# Mutating a nanobody against acyl carrier protein

The target was acyl carrier protein from Pseudomonadota: MDSAALKEKLIAVLGQIQADSGLECPPLTGATKPIENLPKFDSKVWPVATTILATETGATIPNDVNIFVDETTKLPRSIDEIAAFVCALLKKQSEKEAAAA

The starting nanobody, numbered sequentially and not by an antibody scheme, was: QVQLVESGGGLVRPGGSLRLSCAASGSVRRIIVMGWYRQAPGKQRELVARISRSGSTQYADSVKGRFTISRDNAKNAVYLQMNSLKPEDTAVYYCNAMVLGDDFYDYWGQGTQVTVSS

A model of the two together, with the target as the first chain:
Amino acid sequence: MDSAALKEKLIAVLGQIQADSGLECPPLTGATKPIENLPKFDSKVWPVATTILATETGATIPNDVNIFVDETTKLPRSIDEIAAFVCALLKKQSEKEAAAA
Amino acid sequence: QVQLVESGGGLVRPGGSLRLSCAASGSVRRIIVMGWYRQAPGKQRELVARISRSGSTQYADSVKGRFTISRDNAKNAVYLQMNSLKPEDTAVYYCNAMVLGDDFYDYWGQGTQVTVSS
Repeated sequence: MDSAALKEKLIAVLGQIQADSGLECPPLTGATKPIENLPKFDSKVWPVATTILATETGATIPNDVNIFVDETTKLPRSIDEIAAFVCALLKKQSEKEAAAA
Repeated sequence: QVQLVESGGGLVRPGGSLRLSCAASGSVRRIIVMGWYRQAPGKQRELVARISRSGSTQYADSVKGRFTISRDNAKNAVYLQMNSLKPEDTAVYYCNAMVLGDDFYDYWGQGTQVTVSS
């Protein structure tokens, strides 16, 4: 799955969460930072959003990995940055599986 | 509020099959992912299978090809068909539902024992 396809799924997941919660969803772009730009998108929501995205993409996202905050910088990630991060996880997953074969 | 009731566990010989059922009640419209987790004695709880509202599925590598998760939206139920069971599948199996609403909730059933032994 390339980064553009993953970005599309991420946007759909975020929109689904806002709609199911009865919240407004602003226009979502690659520059959008979910933590900063989505109403009530707090740490209770992050595991749910991560689980839906993992289920939709087939990615294995470790429990100690935060896709919404860069833990090195402590800064929130944009949609583009989240998509790139998960795409890199999928790449590592695919390489590990190929090496084991 | 969501309540989860599991059934279908039991004792089975290696190579056998079981079908687990989990019925959800309460605010079921808000359920976005349902799944099964398992915990063997002395081990951490692990994902077995989960299914999203859109029907996408994810399986643990150890169960791929042997287990199948499915859902019945009319009954608000999720099922785990377990085939070719092995002793290492012995565990308590928990139904889980992730729910969105005014708050975010992670609901668990009480668990059902699956024992695979000769």

All structures and binding outcomes here are computational predictions, and none has been measured.

## CDR1, CDR2 and CDR3 against the target's helices

Round 1 put alanine in place of Val33 in the binder's CDR1, and the variant ranked lower than the start. Val33 had rested against the target's Ile52, whereas the alanine variant could not be placed reliably on the target. Trimming the valine probably removed useful hydrophobic contact. The starting design remained the incumbent, the best so far and the basis for the next mutation.

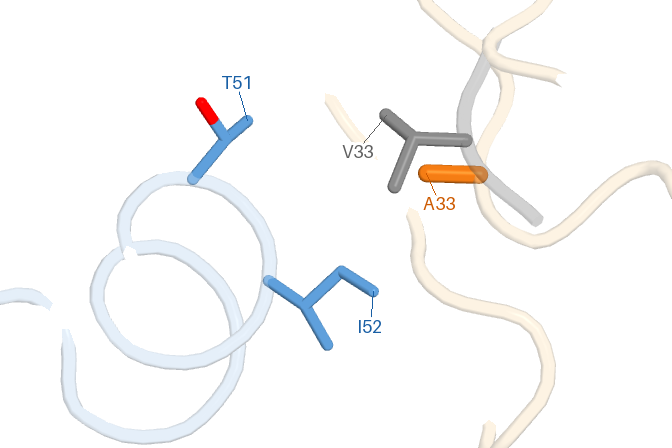
Alanine (orange) in place of Val33 (gray), with the target's Thr51 and Ile52 in blue. Here and below, any dashes link polar atoms that lie close in one sampled model; the description keeps to bonds found in a majority of the models.

Round 2 combined asparagine in place of Arg53 in CDR2 with tyrosine in place of Leu100 in CDR3, and the modelled interaction got weaker. Arg53 had formed a salt bridge with the target's Asp20, while Leu100 lay against its Ile17 and Asp20. No dependable arrangement emerged for the variant. Losing the positive charge or adding a bulky ring could each have been responsible.

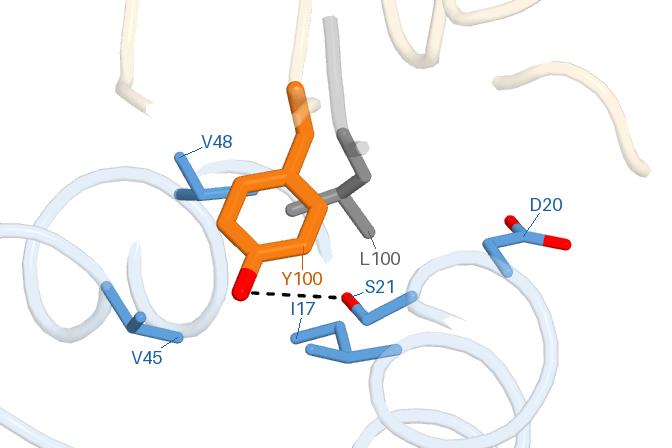
Tyrosine in place of Leu100, near the target's Ile17, Asp20 and Val48.

In round 3, glycine in place of Ser56 in CDR2 and isoleucine in place of Phe104 in CDR3 ranked higher, and both were carried forward. Phe104 had lacked a consistent partner, but Ile104 settled against the target's Lys44 and Val48. Gly56 gave up the serine's hydrogen bond and packing with target Glu56.

Nearby, the binder's Ser52 now met target Thr55, its Thr57 formed a backbone-to-backbone hydrogen bond with that residue, and its Gln58 reached target Ala54, although its Arg50 lost a hydrogen bond to Thr55. Glycine may have let CDR2 sit closer while isoleucine added nonpolar contact, but neither mutation was tested alone.

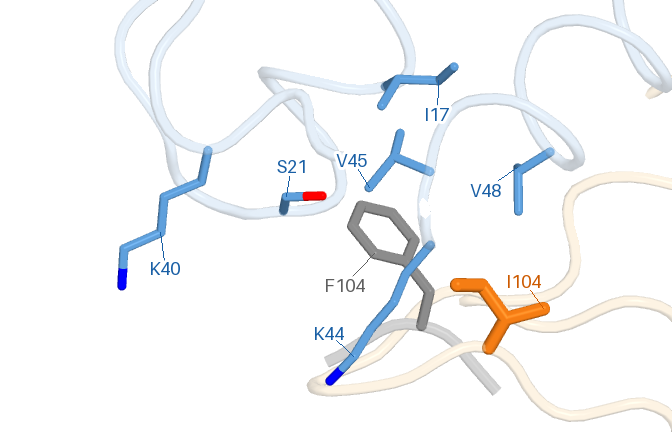
Isoleucine in place of Phe104, near the target's Lys44, Val45 and Val48.

## The surface around target Ile17, Val48 and Ile52

Round 4 tried leucine in place of Arg50 in CDR2 and methionine in place of Leu100, a pair that ranked lower than the incumbent. Arg50 had leaned on the target's Thr51, which the shorter leucine only grazed. Met100 kept target Ile17 and added Asp20 and Val48. Meanwhile the binder's Gln58 left target Gly58 and the Ala59 backbone to hydrogen-bond with Thr55. The disturbance in CDR2 may have outweighed methionine's wider reach.

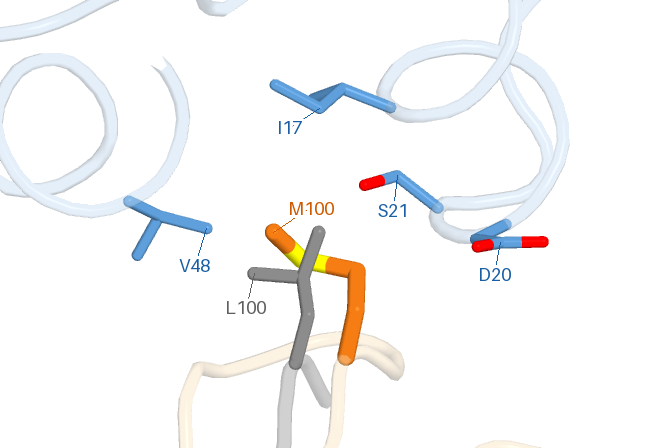
Methionine in place of Leu100, with the target's Ile17, Asp20, Ser21 and Val48.

With isoleucine in place of Leu100 as the only mutation in round 5, the modelled interaction got stronger. The incumbent's leucine had engaged only Ile17 on the target, while isoleucine covered Ile17, Asp20, Ser21 and Val48. The binder's Ile32 also picked up target Gln16. Since leucine and isoleucine are isomers, the gain probably came from shape, with branching closer to the backbone suiting this spot between helices. Ile100 was kept.

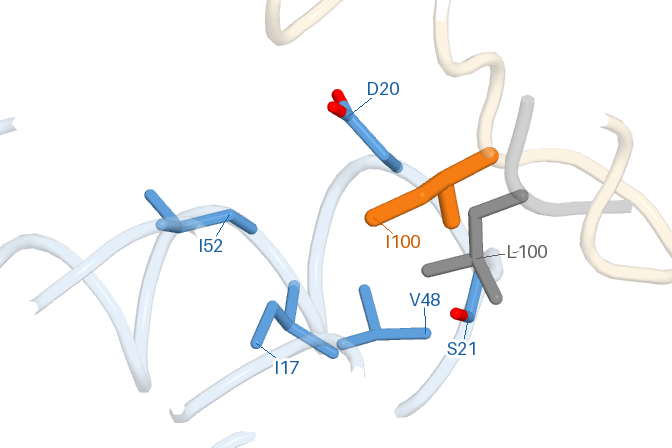
Isoleucine in place of Leu100, with the target's Ile17, Asp20, Ser21 and Val48.

Round 6 put serine in place of Val33, and the design ranked far lower. The valine's contact with target Ile52 disappeared, leaving serine just brushing Thr55. A small polar side chain is a poor partner for isoleucine. Together with the alanine result, this suggested that position 33 needed enough nonpolar bulk to reach Ile52.

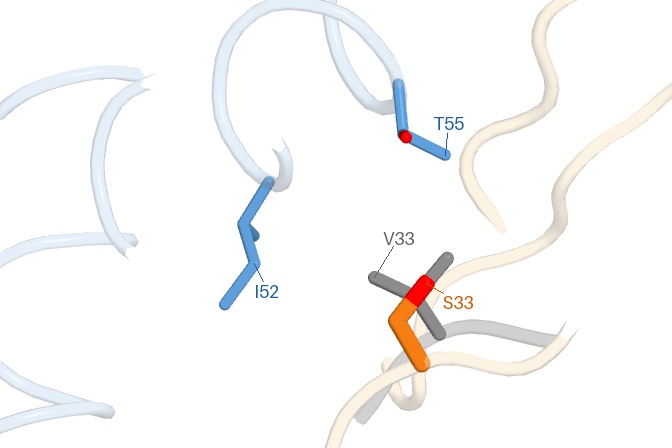
Serine in place of Val33, beside the target's Ile52 and Thr55.

Round 7 made two CDR3 mutations, tyrosine in place of Met98 and valine in place of Ile100, and the modelled interaction weakened. Tyr98 lay against the target's Thr51, as methionine had. Val100 kept target Asp20 but lost Ile17, Ser21 and Val48. Valine branches like isoleucine but is a carbon smaller, so it may have lacked the reach, though the tyrosine could also have contributed.

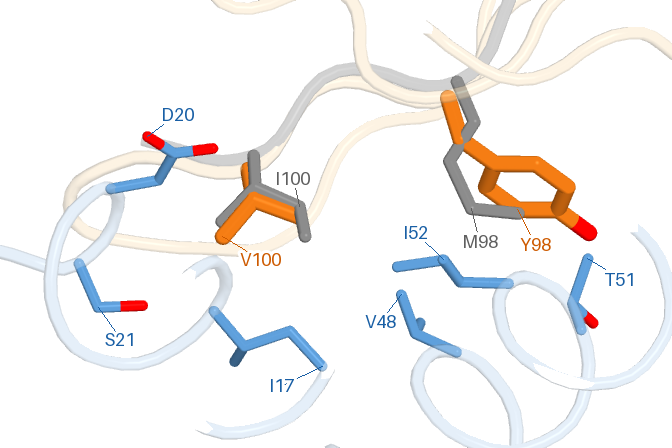
Valine in place of Ile100 and tyrosine in place of Met98, near the target's Ile17, Asp20, Val48 and Thr51.

Round 8 tested tyrosine in place of Met98 by itself, which also ranked lower. This time the ring rested on the target's Val48 instead of Thr51. Tyrosine was therefore unfavorable even with Ile100 present, perhaps because a large, rigid ring fitted awkwardly against this helix. The previous loss could not be blamed on valine alone.

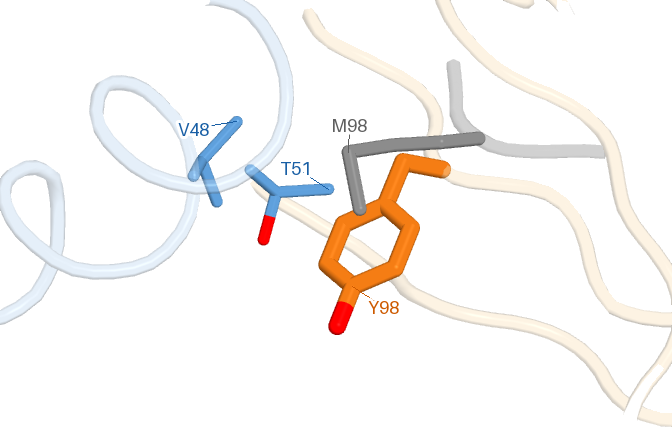
Tyrosine in place of Met98, beside the target's Val48 and Thr51.

In round 9, leucine in place of Met98 and alanine in place of Gly101, both in CDR3, ranked higher and became part of the incumbent. The contacts did not explain the gain. Leu98 only skimmed the target's Val48 and Thr51, where methionine had packed against Thr51, and Ala101 was as marginal to target Asp20 and Ser21 as glycine had been. Both new residues are less flexible than the old ones, so a steadier loop was one possibility.

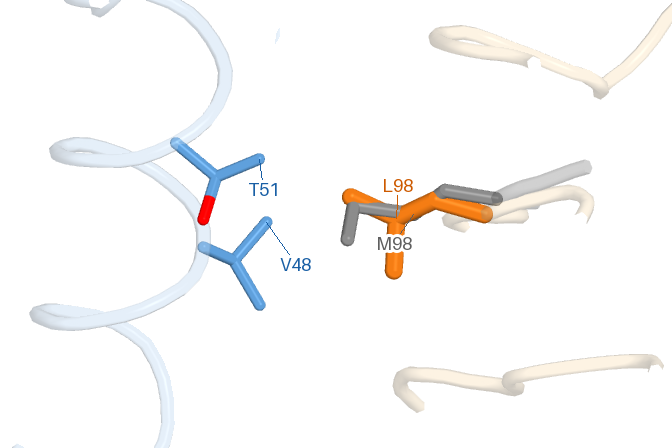
Leucine in place of Met98, beside the target's Val48 and Thr51.

## CDR2 at target Thr55 and Glu56, and the CDR3 contacts

Round 10 introduced alanine in place of Gly56 and alanine in place of Ile100, and the modelled interaction got much weaker. Ala100 hardly reached the target's Ile17, Asp20 and Ser21, and lost Val48 entirely. Ala56 gained packing against target Glu56, but the CDR2 contacts acquired in round 3 vanished, including the backbone hydrogen bond to target Thr55.

The binder's Arg50 regained its hydrogen bond to target Thr55 and its Leu98 met target Thr51, without making up the difference. An underfilled CDR3 site and a displaced CDR2 were both plausible causes.

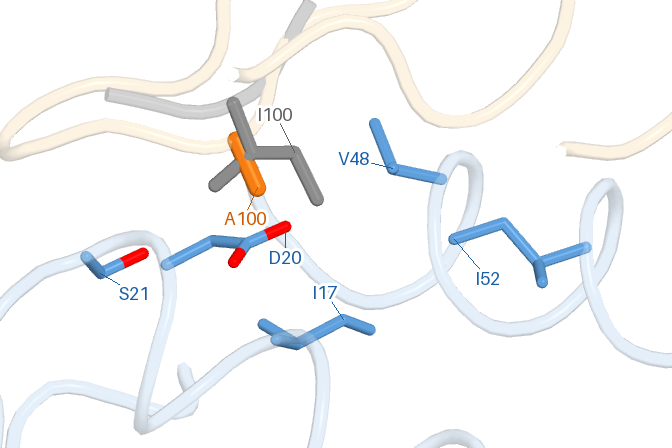
Alanine in place of Ile100, with the target's Ile17, Asp20, Ser21 and Val48.

Tyrosine in place of Ser52 and arginine in place of Gly56, both in CDR2, ranked far lower in round 11. Ser52 had sat against the target's Thr55 and hydrogen-bonded to Glu56, with Gly56 lightly touching both. The variant gave no trustworthy binding geometry. Two large side chains probably could not fit where the loop ran so close to the helix.

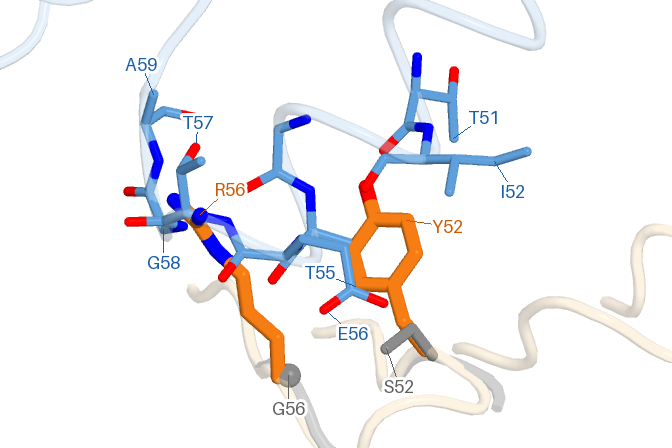
Arginine in place of Gly56 and tyrosine in place of Ser52, overlaid on the earlier design's pose near the target's Thr55 and Glu56.

Round 12 paired tyrosine in place of Arg50 with phenylalanine in place of Ile100, and the modelled interaction weakened sharply. Arg50 had contacted the target's Thr51, and Ile100 had bridged its Ile17 and Val48. The variant's position was too uncertain to assign new contacts. Crowding by the rings seemed likely, although here, as in round 2, the aromatic at position 100 came with another mutation.

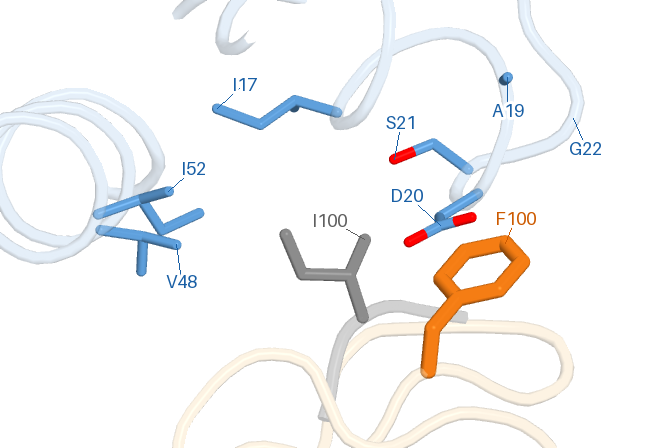
Phenylalanine in place of Ile100, overlaid on the earlier design's pose near the target's Ile17, Asp20, Ser21 and Val48.

Round 13 put glycine in place of Ala101 and methionine in place of Ile104, and ranked about level with the incumbent, which stayed. Position 101 remained at the fringe of target Asp20 and Ser21. Met104 kept the target's Val45 and Val48 but lost Lys44, while the binder's Arg50 gained a hydrogen bond to target Thr55. Either nonpolar chain appeared acceptable beside the valines, unless the two mutations had offsetting effects.

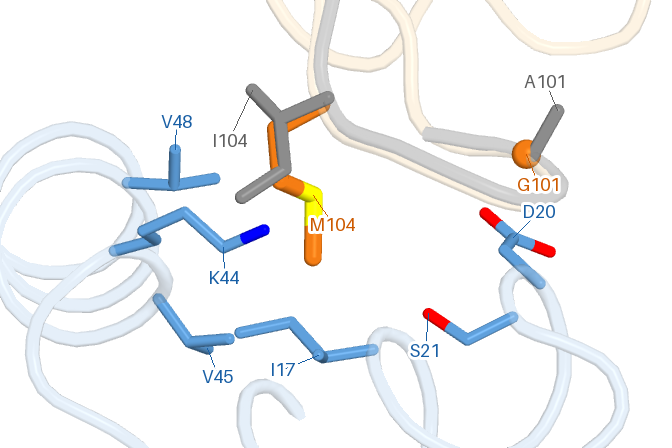
Methionine in place of Ile104 and glycine in place of Ala101, near the target's Asp20, Ser21, Lys44, Val45 and Val48.

## The target's Gly58 to Thr60 loop and charged side chains

In round 14, valine in place of Ile32 in CDR1 and tyrosine in place of Gln58 in CDR2 strengthened the modelled interaction, and both were kept. Val32 held on to the target's Ile52 but lost Gln16. Gln58 had touched target Ala54 and hydrogen-bonded to the Ala59 backbone. The tyrosine instead lay along the target's Gly58, Ala59 and Thr60 and hydrogen-bonded to Thr60.

A loop of small residues can offer a ring a fairly flat surface, with a polar partner for its hydroxyl. That made tyrosine an appealing explanation, but its effect was not separated from the valine's.

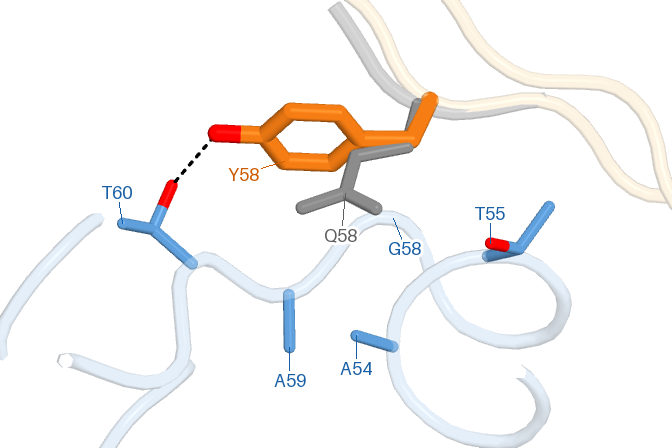
Tyrosine in place of Gln58, beside the target's Gly58, Ala59 and Thr60.

Round 15 tried asparagine in place of Tyr58 with leucine in place of Ile100, and the variant ranked lower. Asn58 hydrogen-bonded to the backbone of target Ala54 and Ala59 and touched Gly58, but no longer reached Thr60. Leu100 retained the target's Ile17 and Asp20 while losing Ser21 and Val48. This agreed with the preference for isoleucine in round 5 and left asparagine's own effect uncertain.

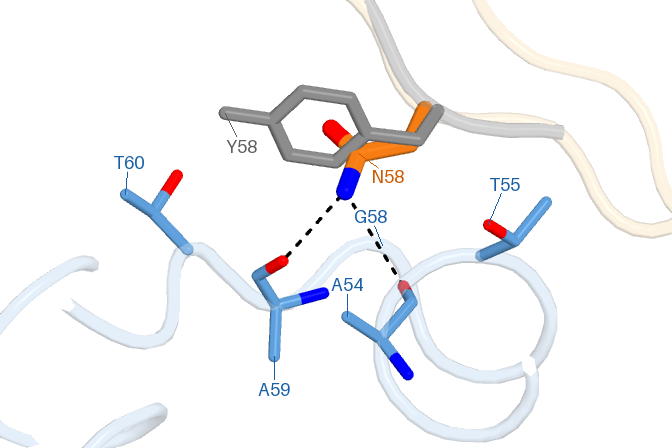
Asparagine in place of Tyr58, beside the target's Ala54, Gly58, Ala59 and Thr60.

Round 16 put threonine in place of Ser54 in CDR2 and glycine in place of Asp103 in CDR3, leaving the modelled interaction essentially unchanged. Threonine preserved the hydroxyl group and the hydrogen bond to target Glu56. Glycine lost the aspartate's salt bridge to target Lys44 and found no regular partner. That bridge may have been worth little, as is common for charge pairs exposed to water, or threonine may have compensated. Neither mutation was kept.

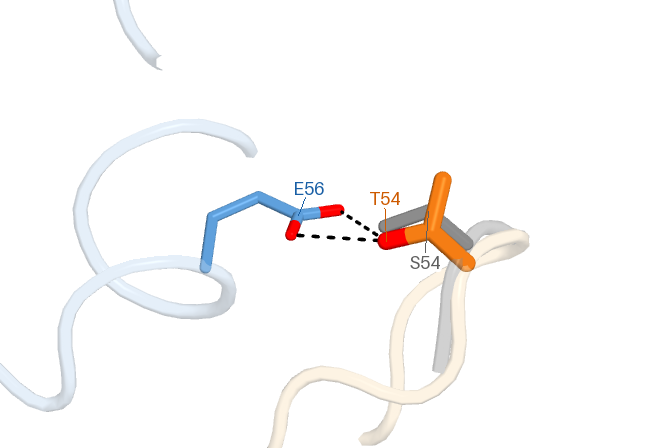
Threonine in place of Ser54, beside the target's Glu56.

## The whole interface

The best design was the incumbent from round 14, which ranked far higher than the start and had a moderately confident predicted interface. Its new residues were Val32, Gly56, Tyr58, Leu98, Ile100, Ala101 and Ile104.

Its sequence was: QVQLVESGGGLVRPGGSLRLSCAASGSVRRIVVMGWYRQAPGKQRELVARISRSGGTYYADSVKGRFTISRDNAKNAVYLQMNSLKPEDTAVYYCNALVIADDIYDYWGQGTQVTVSS

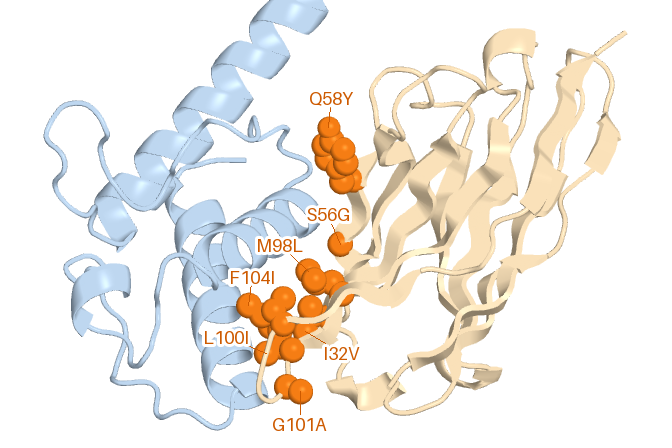
The final complex, with the target in pale blue, the binder in pale orange and the side chains that differ from the start as orange spheres.

Against the target's helices, the predictions favored medium-sized aliphatic side chains. Isoleucine was the preferred residue at binder position 100, spanning target Ile17, Asp20, Ser21 and Val48. Valines at binder positions 32 and 33 covered target Ile52, and isoleucine or possibly methionine at 104 covered target Val45 and Val48.

In CDR2, they favored small hydroxyl residues at 52 and 54 to bond with target Glu56, glycine at 56 beside the backbone bond from binder Thr57 to target Thr55, and tyrosine at 58 along the target's loop. The best design also retained Arg50 against target Thr51 and Thr55, and Arg53 paired with target Asp20. Its Arg30 bonded to the backbone of target Asp20 and its framework Lys64 paired with target Glu97, which also lay near the like-charged binder Asp61, but those three binder positions went untested.

The predictions most clearly disfavored alanine or serine at binder position 33 and tyrosine at 98. On the less certain evidence of paired mutations, they also argued against small or aromatic residues at 100, bulky residues at 52 and 56, and replacing either CDR2 arginine.